Q: A glutamate in one of the target's loops meets a salt bridge, a backbone hydrogen bond and a tryptophan from the starting binder. What are the two proteins?

A: The target is a Gfo/Idh/MocA family oxidoreductase from unclassified Caldilineaceae, possibly just one domain of it. The binder is a nanobody, numbered sequentially along its chain. All structures and binding changes here are computed, and none is measured.

Q: Here is the target sequence: MTLRAGIVGCGGISRAHATAYANLEGVTLSALCDINPKALNTRADEHDVSARYTDYEKMFRQEELDVISVCTHAPLHGPVAIAAARHGVNVLSEKPLSVDLQTADKMLAA

And here is the starting nanobody: DVQLVESGGGLVQPGGSLRLSCAASESISHILIMAWYRQGPGEQRELVAVIFSNGETLYADSVKGRFTISRDNAKNMVYLLMSNLRPEDTAVYYCNRGRSGPWGQGTQVTVSS

How do they fit together?

A: The glutamate is the target's E25, held by the binder's framework residues R45, Y37 and W103. In CDR1, L32 and I33 lie against a target helix bearing H17, A20 and Y21. In CDR2, F52, E56 and L58 cover a largely hydrophobic surface that includes the target's L3, V67 and L92. CDR3 makes a backbone hydrogen bond from S100 to the target's N23.

Q: What verdict would you give L to M at position 32 of the binder?

A: Unfavourable; predicted binding goes down. In CDR1, L32 rests against the target's H17 and A20, whereas the methionine mutant has no reliable modelled pose. Methionine is also hydrophobic, but longer, unbranched and more flexible, so leucine's shape may matter here. The starting design remains the running best.

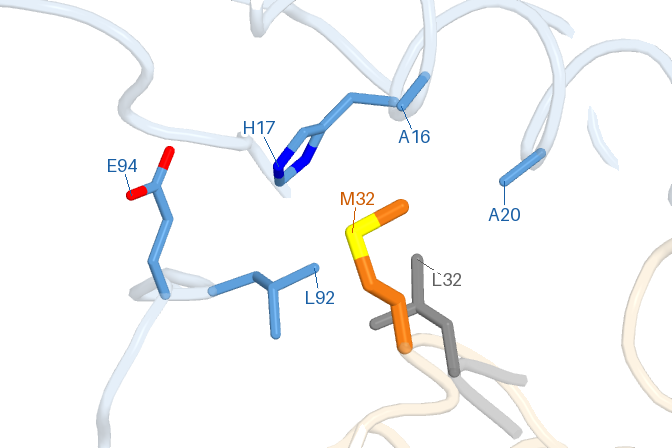
L to M at position 32 near the target's H17 and A20, with the old side chain gray, the new one orange and target residues blue. The close-ups each come from a single predicted structure, whose polar contacts are dashed; the description keeps to bonds found in a majority of the models.

Q: Is binding worse or better with R to S at position 99?

A: Better, by prediction. This CDR3 residue only grazes the target's N23, whether as arginine or serine, so the contacts don't explain the gain. Shedding a long, charged side chain that has no firm partner may help. This mutant becomes the running best.

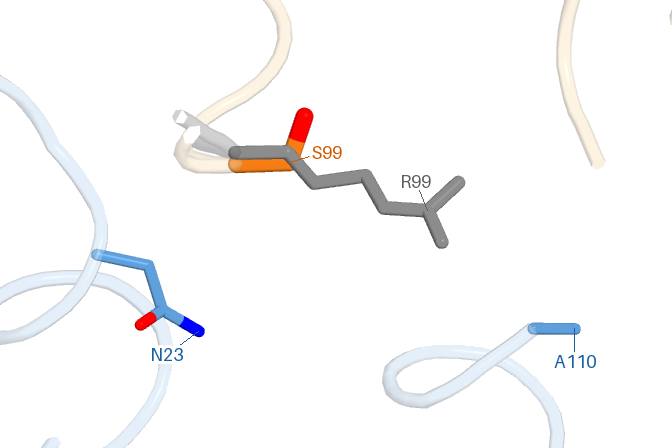
R to S at position 99, with the target's N23 and A110.

Q: Should L to N at position 32 be avoided?

A: Yes, predicted binding drops steeply. In the running best, L32 sits against the target's A16 and H17; with asparagine, the binder cannot be placed with confidence. Asparagine is close to leucine in size, but its polar amide is probably a poor substitute for a hydrocarbon against this helix. L32 stays.

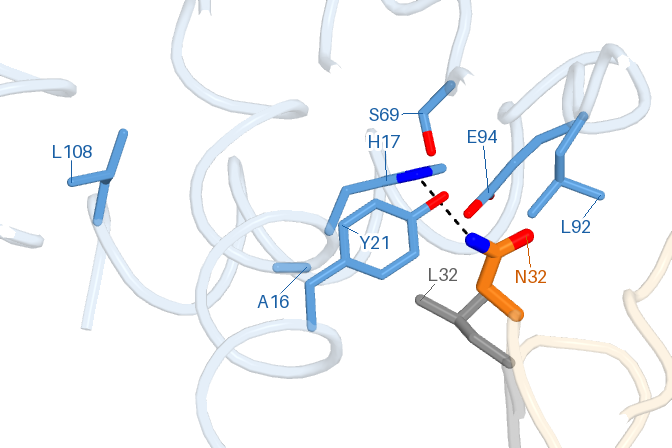
L to N at position 32, with target residues including A16, H17 and Y21.

Q: Does G to F at position 98 reduce the binder's affinity?

A: Yes, it greatly reduces the predicted affinity. G98, in CDR3, lightly brushes the target's A20, N23 and L24, and the mutant yields no dependable pose. A large, rigid ring may simply not fit between the loop and the end of that helix. The edit is discarded.

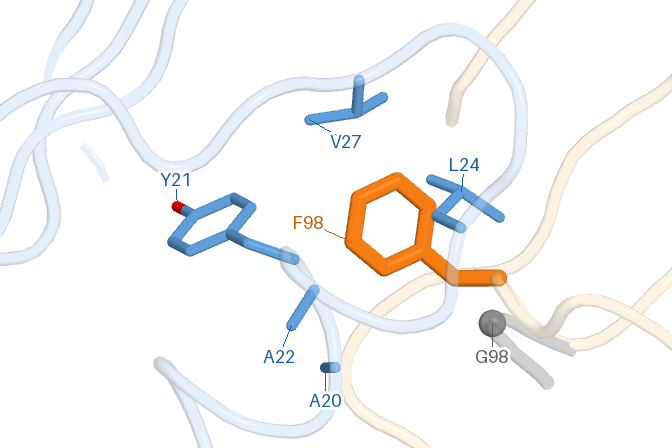
G to F at position 98, with the mutant laid onto the earlier design's pose near the target's A20, Y21 and L24.

Q: Does S to A at position 99 compromise binding relative to the running best?

A: No, it roughly matches it in the prediction. Both residues make only glancing contact with the target's N23. The serine hydroxyl seems to add little in this design, which suggests that small size is what helped when arginine was replaced. With nothing gained, S99 stays.

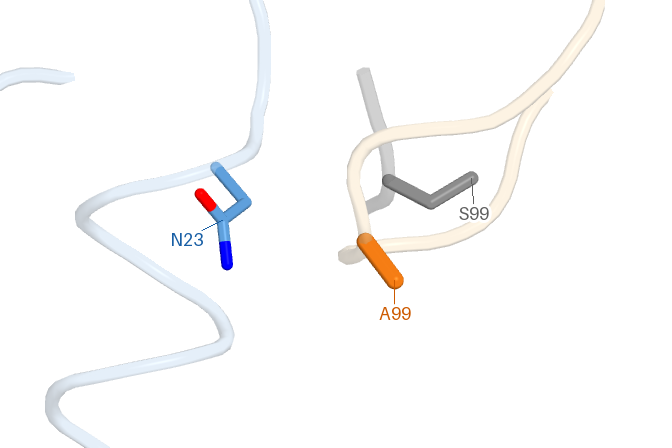
S to A at position 99 beside the target's N23, with the old binder laid onto the new pose.

Q: Does S to R at position 53 strengthen binding?

A: No, computed binding stays about the same. S53, in CDR2, has no consistent contact with the target, while arginine reaches the target's E94 and forms a salt bridge. Such a pair can be worth little overall, perhaps because both charges give up water and the arginine loses freedom of movement. The running best keeps serine.

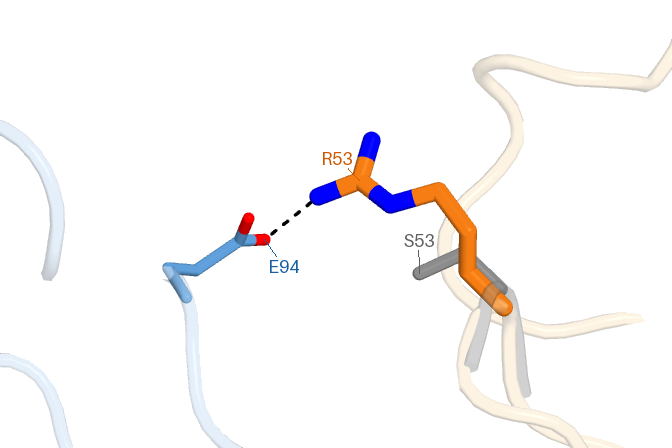
S to R at position 53, with the target's E94.

Q: How would you judge L to R at position 32?

A: Very unfavourable; predicted binding falls a long way. Leucine's fit against the target's A16 and H17 gives way to an uncertain pose. The likely difficulty is a long, charged side chain in a spot that suits a compact, nonpolar one. The edit is not kept.

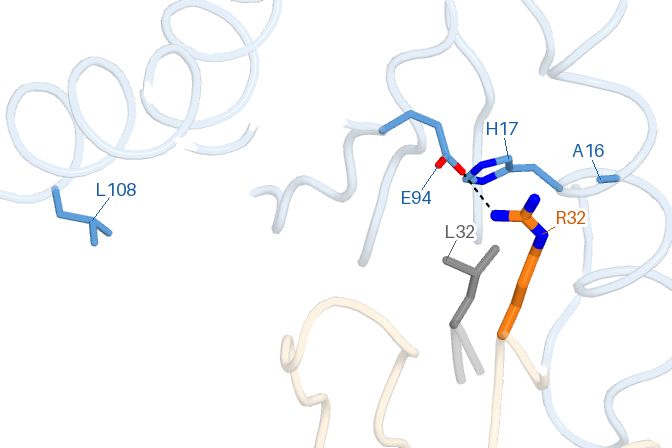
L to R at position 32, with target residues including A16, H17 and E94.

Q: Does binding come out worse or better with L to T at position 32?

A: Much worse, as modelled. Again no trustworthy pose emerges to replace the one with leucine on the target's A16 and H17. Threonine is shorter and partly polar, so it may not cover the same surface. Since methionine also falls short, the position appears to need leucine's shape as well as its hydrophobicity. L32 remains.

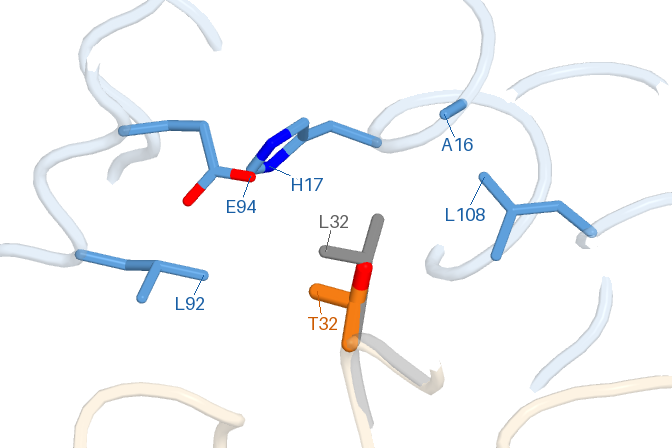
L to T at position 32, with the mutant laid onto the earlier design's pose near the target's A16 and H17.

Q: Is R to K at position 97 an edit to avoid?

A: Not necessarily; it is predicted to be neutral. R97, in CDR3, has no lasting target contact, and lysine just brushes the target's L24. Elsewhere, the binder's L32 picks up the target's A20, and the binder's E56 takes over from its N54 against the target's L92. The charge is preserved and these shifts seem to balance out, so R97 stays.

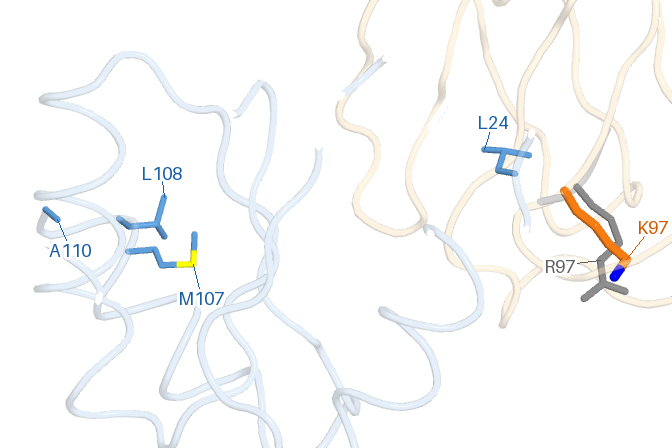
R to K at position 97, with target residues including L24, M107 and L108.

Q: Does F to L at position 52 lower the affinity?

A: Yes, the expected affinity is lower. The ring of F52, in CDR2, spans the target's Y21, V67 and L92, while leucine keeps only L92. This hydrophobic patch bridges a helix and neighbouring strands, and it apparently takes a broad side chain to cover it. F52 is retained.

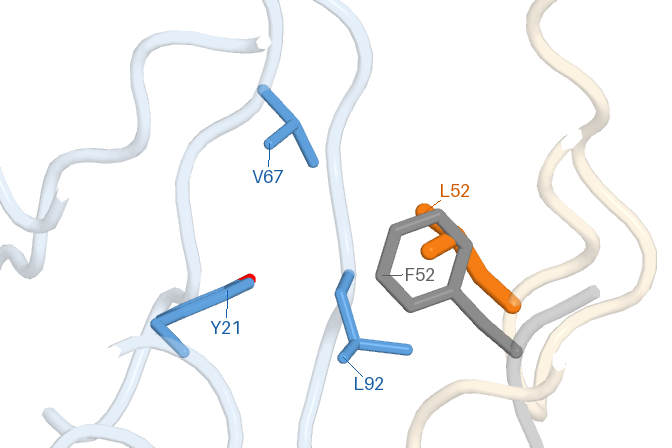
F to L at position 52, with the target's Y21, V67 and L92.

Q: Does V to A at position 50 compromise binding?

A: Yes, severely, according to the prediction. V50, in CDR2, hardly touches the target's L3, yet the alanine mutant has no convincing pose. So faint a contact does not account for the loss; valine may instead support the neighbouring binder side chains that form the interface. The running best is unchanged.

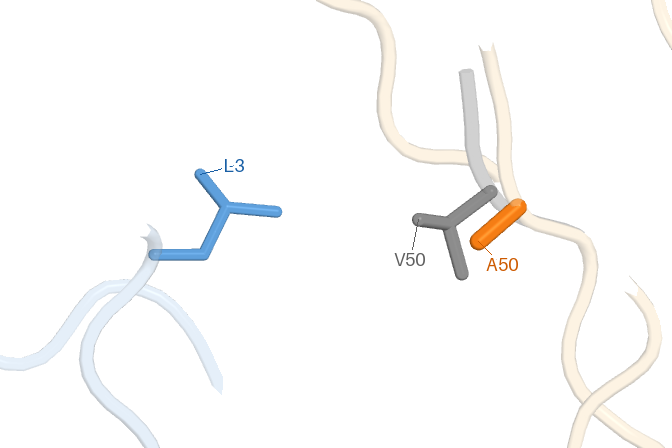
V to A at position 50, with the target's L3.

Q: Does G to N at position 98 strengthen the binder's hold on the target?

A: Yes, it strengthens predicted binding by a large margin. Where glycine only skims the target's A20, N23 and L24, asparagine settles against N23. The binder's S99 gains a backbone hydrogen bond to N23, its L47 gains one to the target's M1, and its L32 adds contact with A20. In exchange, the binder's Y37 leaves the target's L24, and L47 leaves the target's L3.

A modest polar side chain may seat CDR3 against the helix end in a way that neither glycine nor bulky phenylalanine allows. This mutant, carrying N98 and S99, becomes the running best.

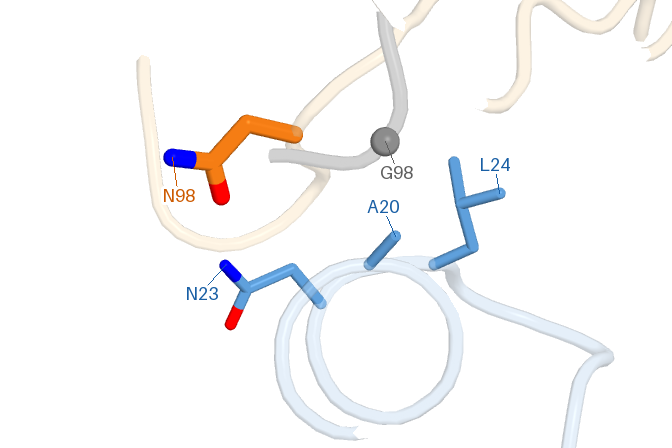
G to N at position 98, with the target's A20, N23 and L24.

Q: What is your verdict on I to M at position 33?

A: Unfavourable; computed binding goes down. Both CDR1 side chains lie against the target's A20, Y21 and L24, and the binder's L47 even regains the target's L3, so the contacts alone give no reason. Stiffer, branched isoleucine may fill the space more snugly, and it stays.

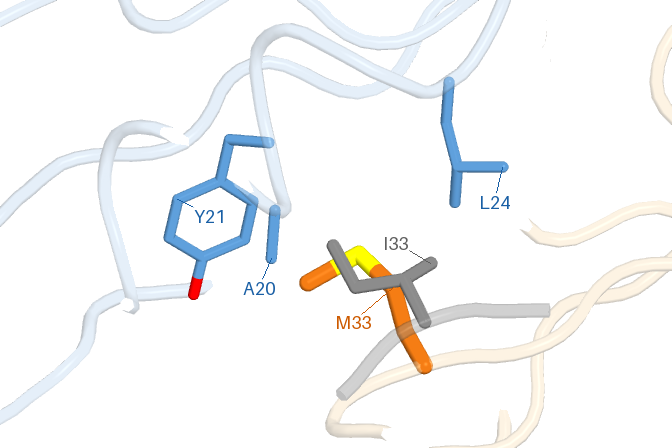
I to M at position 33, with the target's A20, Y21 and L24.

Q: Is binding worse or better with L to Y at position 58?

A: Far worse, by prediction. L58, in CDR2, rests on the target's L3 and N90. Tyrosine keeps both, reaches the target's V67 and hydrogen-bonds to N90. However, the binder's L47 loses its backbone hydrogen bond to the target's M1, while gaining contact with G26. The larger ring may nudge that edge of the interface out of position, at a cost its own new contacts cannot repay. L58 is kept.

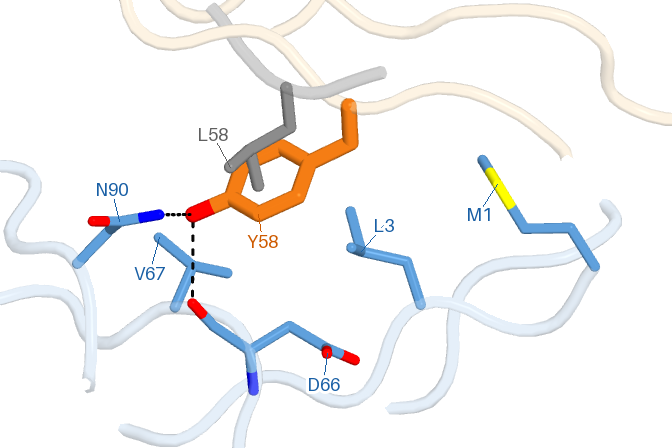
L to Y at position 58, with target residues including M1, L3, V67 and N90.

Q: Should E to L at position 56 be avoided?

A: No, it boosts predicted binding. In the running best, E56 of CDR2 only grazes the target's V91. Leucine packs against the target's N90, and the binder's L47 adds contact with the target's G26. Replacing an unpaired charge with a nonpolar side chain plausibly suits these largely hydrophobic strands. This mutant is the new running best.

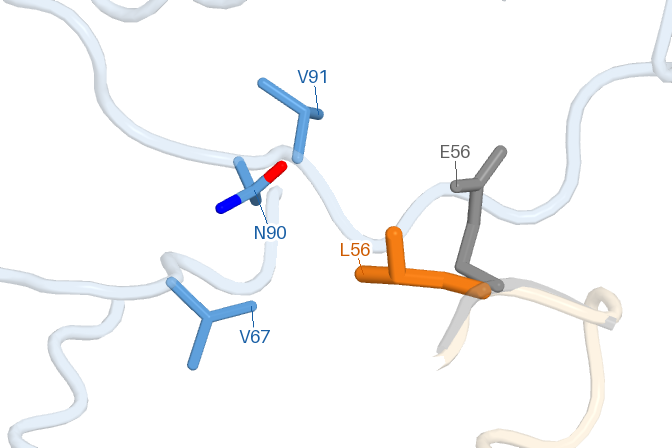
E to L at position 56, with the target's V67, N90 and V91.

Q: Does S to L at position 99 reduce affinity for the target?

A: Yes, it reduces the modelled affinity. By now the binder's S99 is well engaged: its backbone hydrogen-bonds to the target's N23, and it nestles against L24 and E25 with a further hydrogen bond to the E25 backbone. Leucine keeps only a faint touch on N23. Like arginine, it is probably too large to let CDR3 lie close, so serine stays.

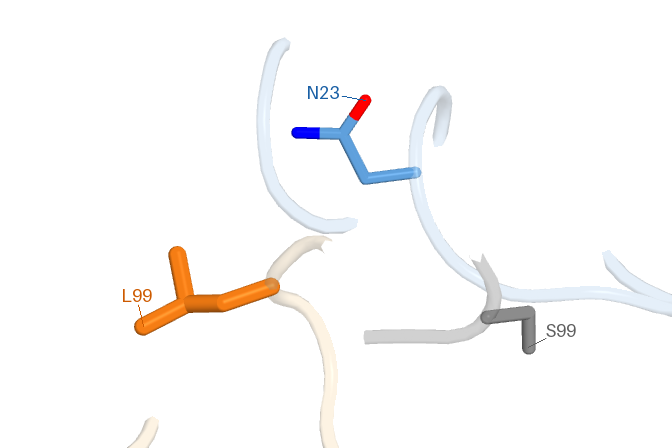
S to L at position 99 beside the target's N23, with the old binder laid onto the new pose.

Q: Which design is best overall?

A: The one combining R to S at position 99, G to N at position 98 and E to L at position 56. It is predicted to bind far better than the start, with a confidently modelled interface.

Its sequence is: DVQLVESGGGLVQPGGSLRLSCAASESISHILIMAWYRQGPGEQRELVAVIFSNGLTLYADSVKGRFTISRDNAKNMVYLLMSNLRPEDTAVYYCNRNSSGPWGQGTQVTVSS

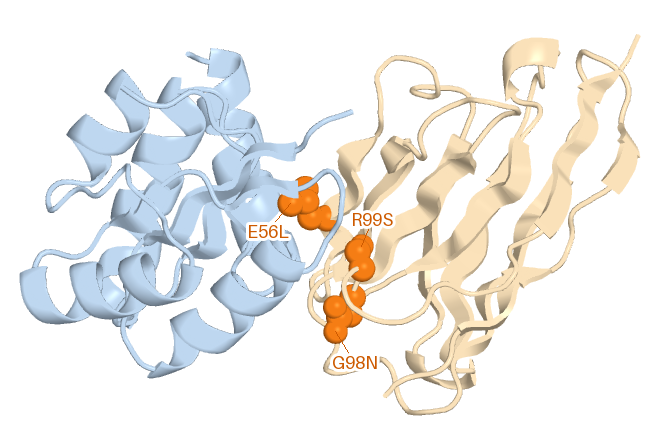
The whole final complex, with the target pale blue, the binder pale orange and the side chains that differ from the start as orange spheres.

Q: What does this target want from a binder?

A: The predictions favour well-fitted hydrophobic side chains over the target's helix and strands: leucine at binder position 32 against H17 and A20, isoleucine at 33 against A20, Y21 and L24, an aromatic ring at 52 across Y21, V67 and L92, and leucines at 56 and 58 by N90. Valine at 50 matters despite its slight contact.

Around the target's N23 to E25, they favour asparagine at binder position 98 and a small residue at 99, with serine supplying a hydrogen bond in the best design. That design also keeps the framework's Y37, R45 and W103 on the target's E25, and L47 and A60 on its M1, though no edit tests these.

The predictions argue against polar or charged residues at 32, methionine at 32 or 33, smaller side chains at 50 or 52, and extra bulk at 58, 98 or 99. An added salt bridge or hydrogen bond does not by itself improve predicted binding; how the whole interface settles appears to count for more.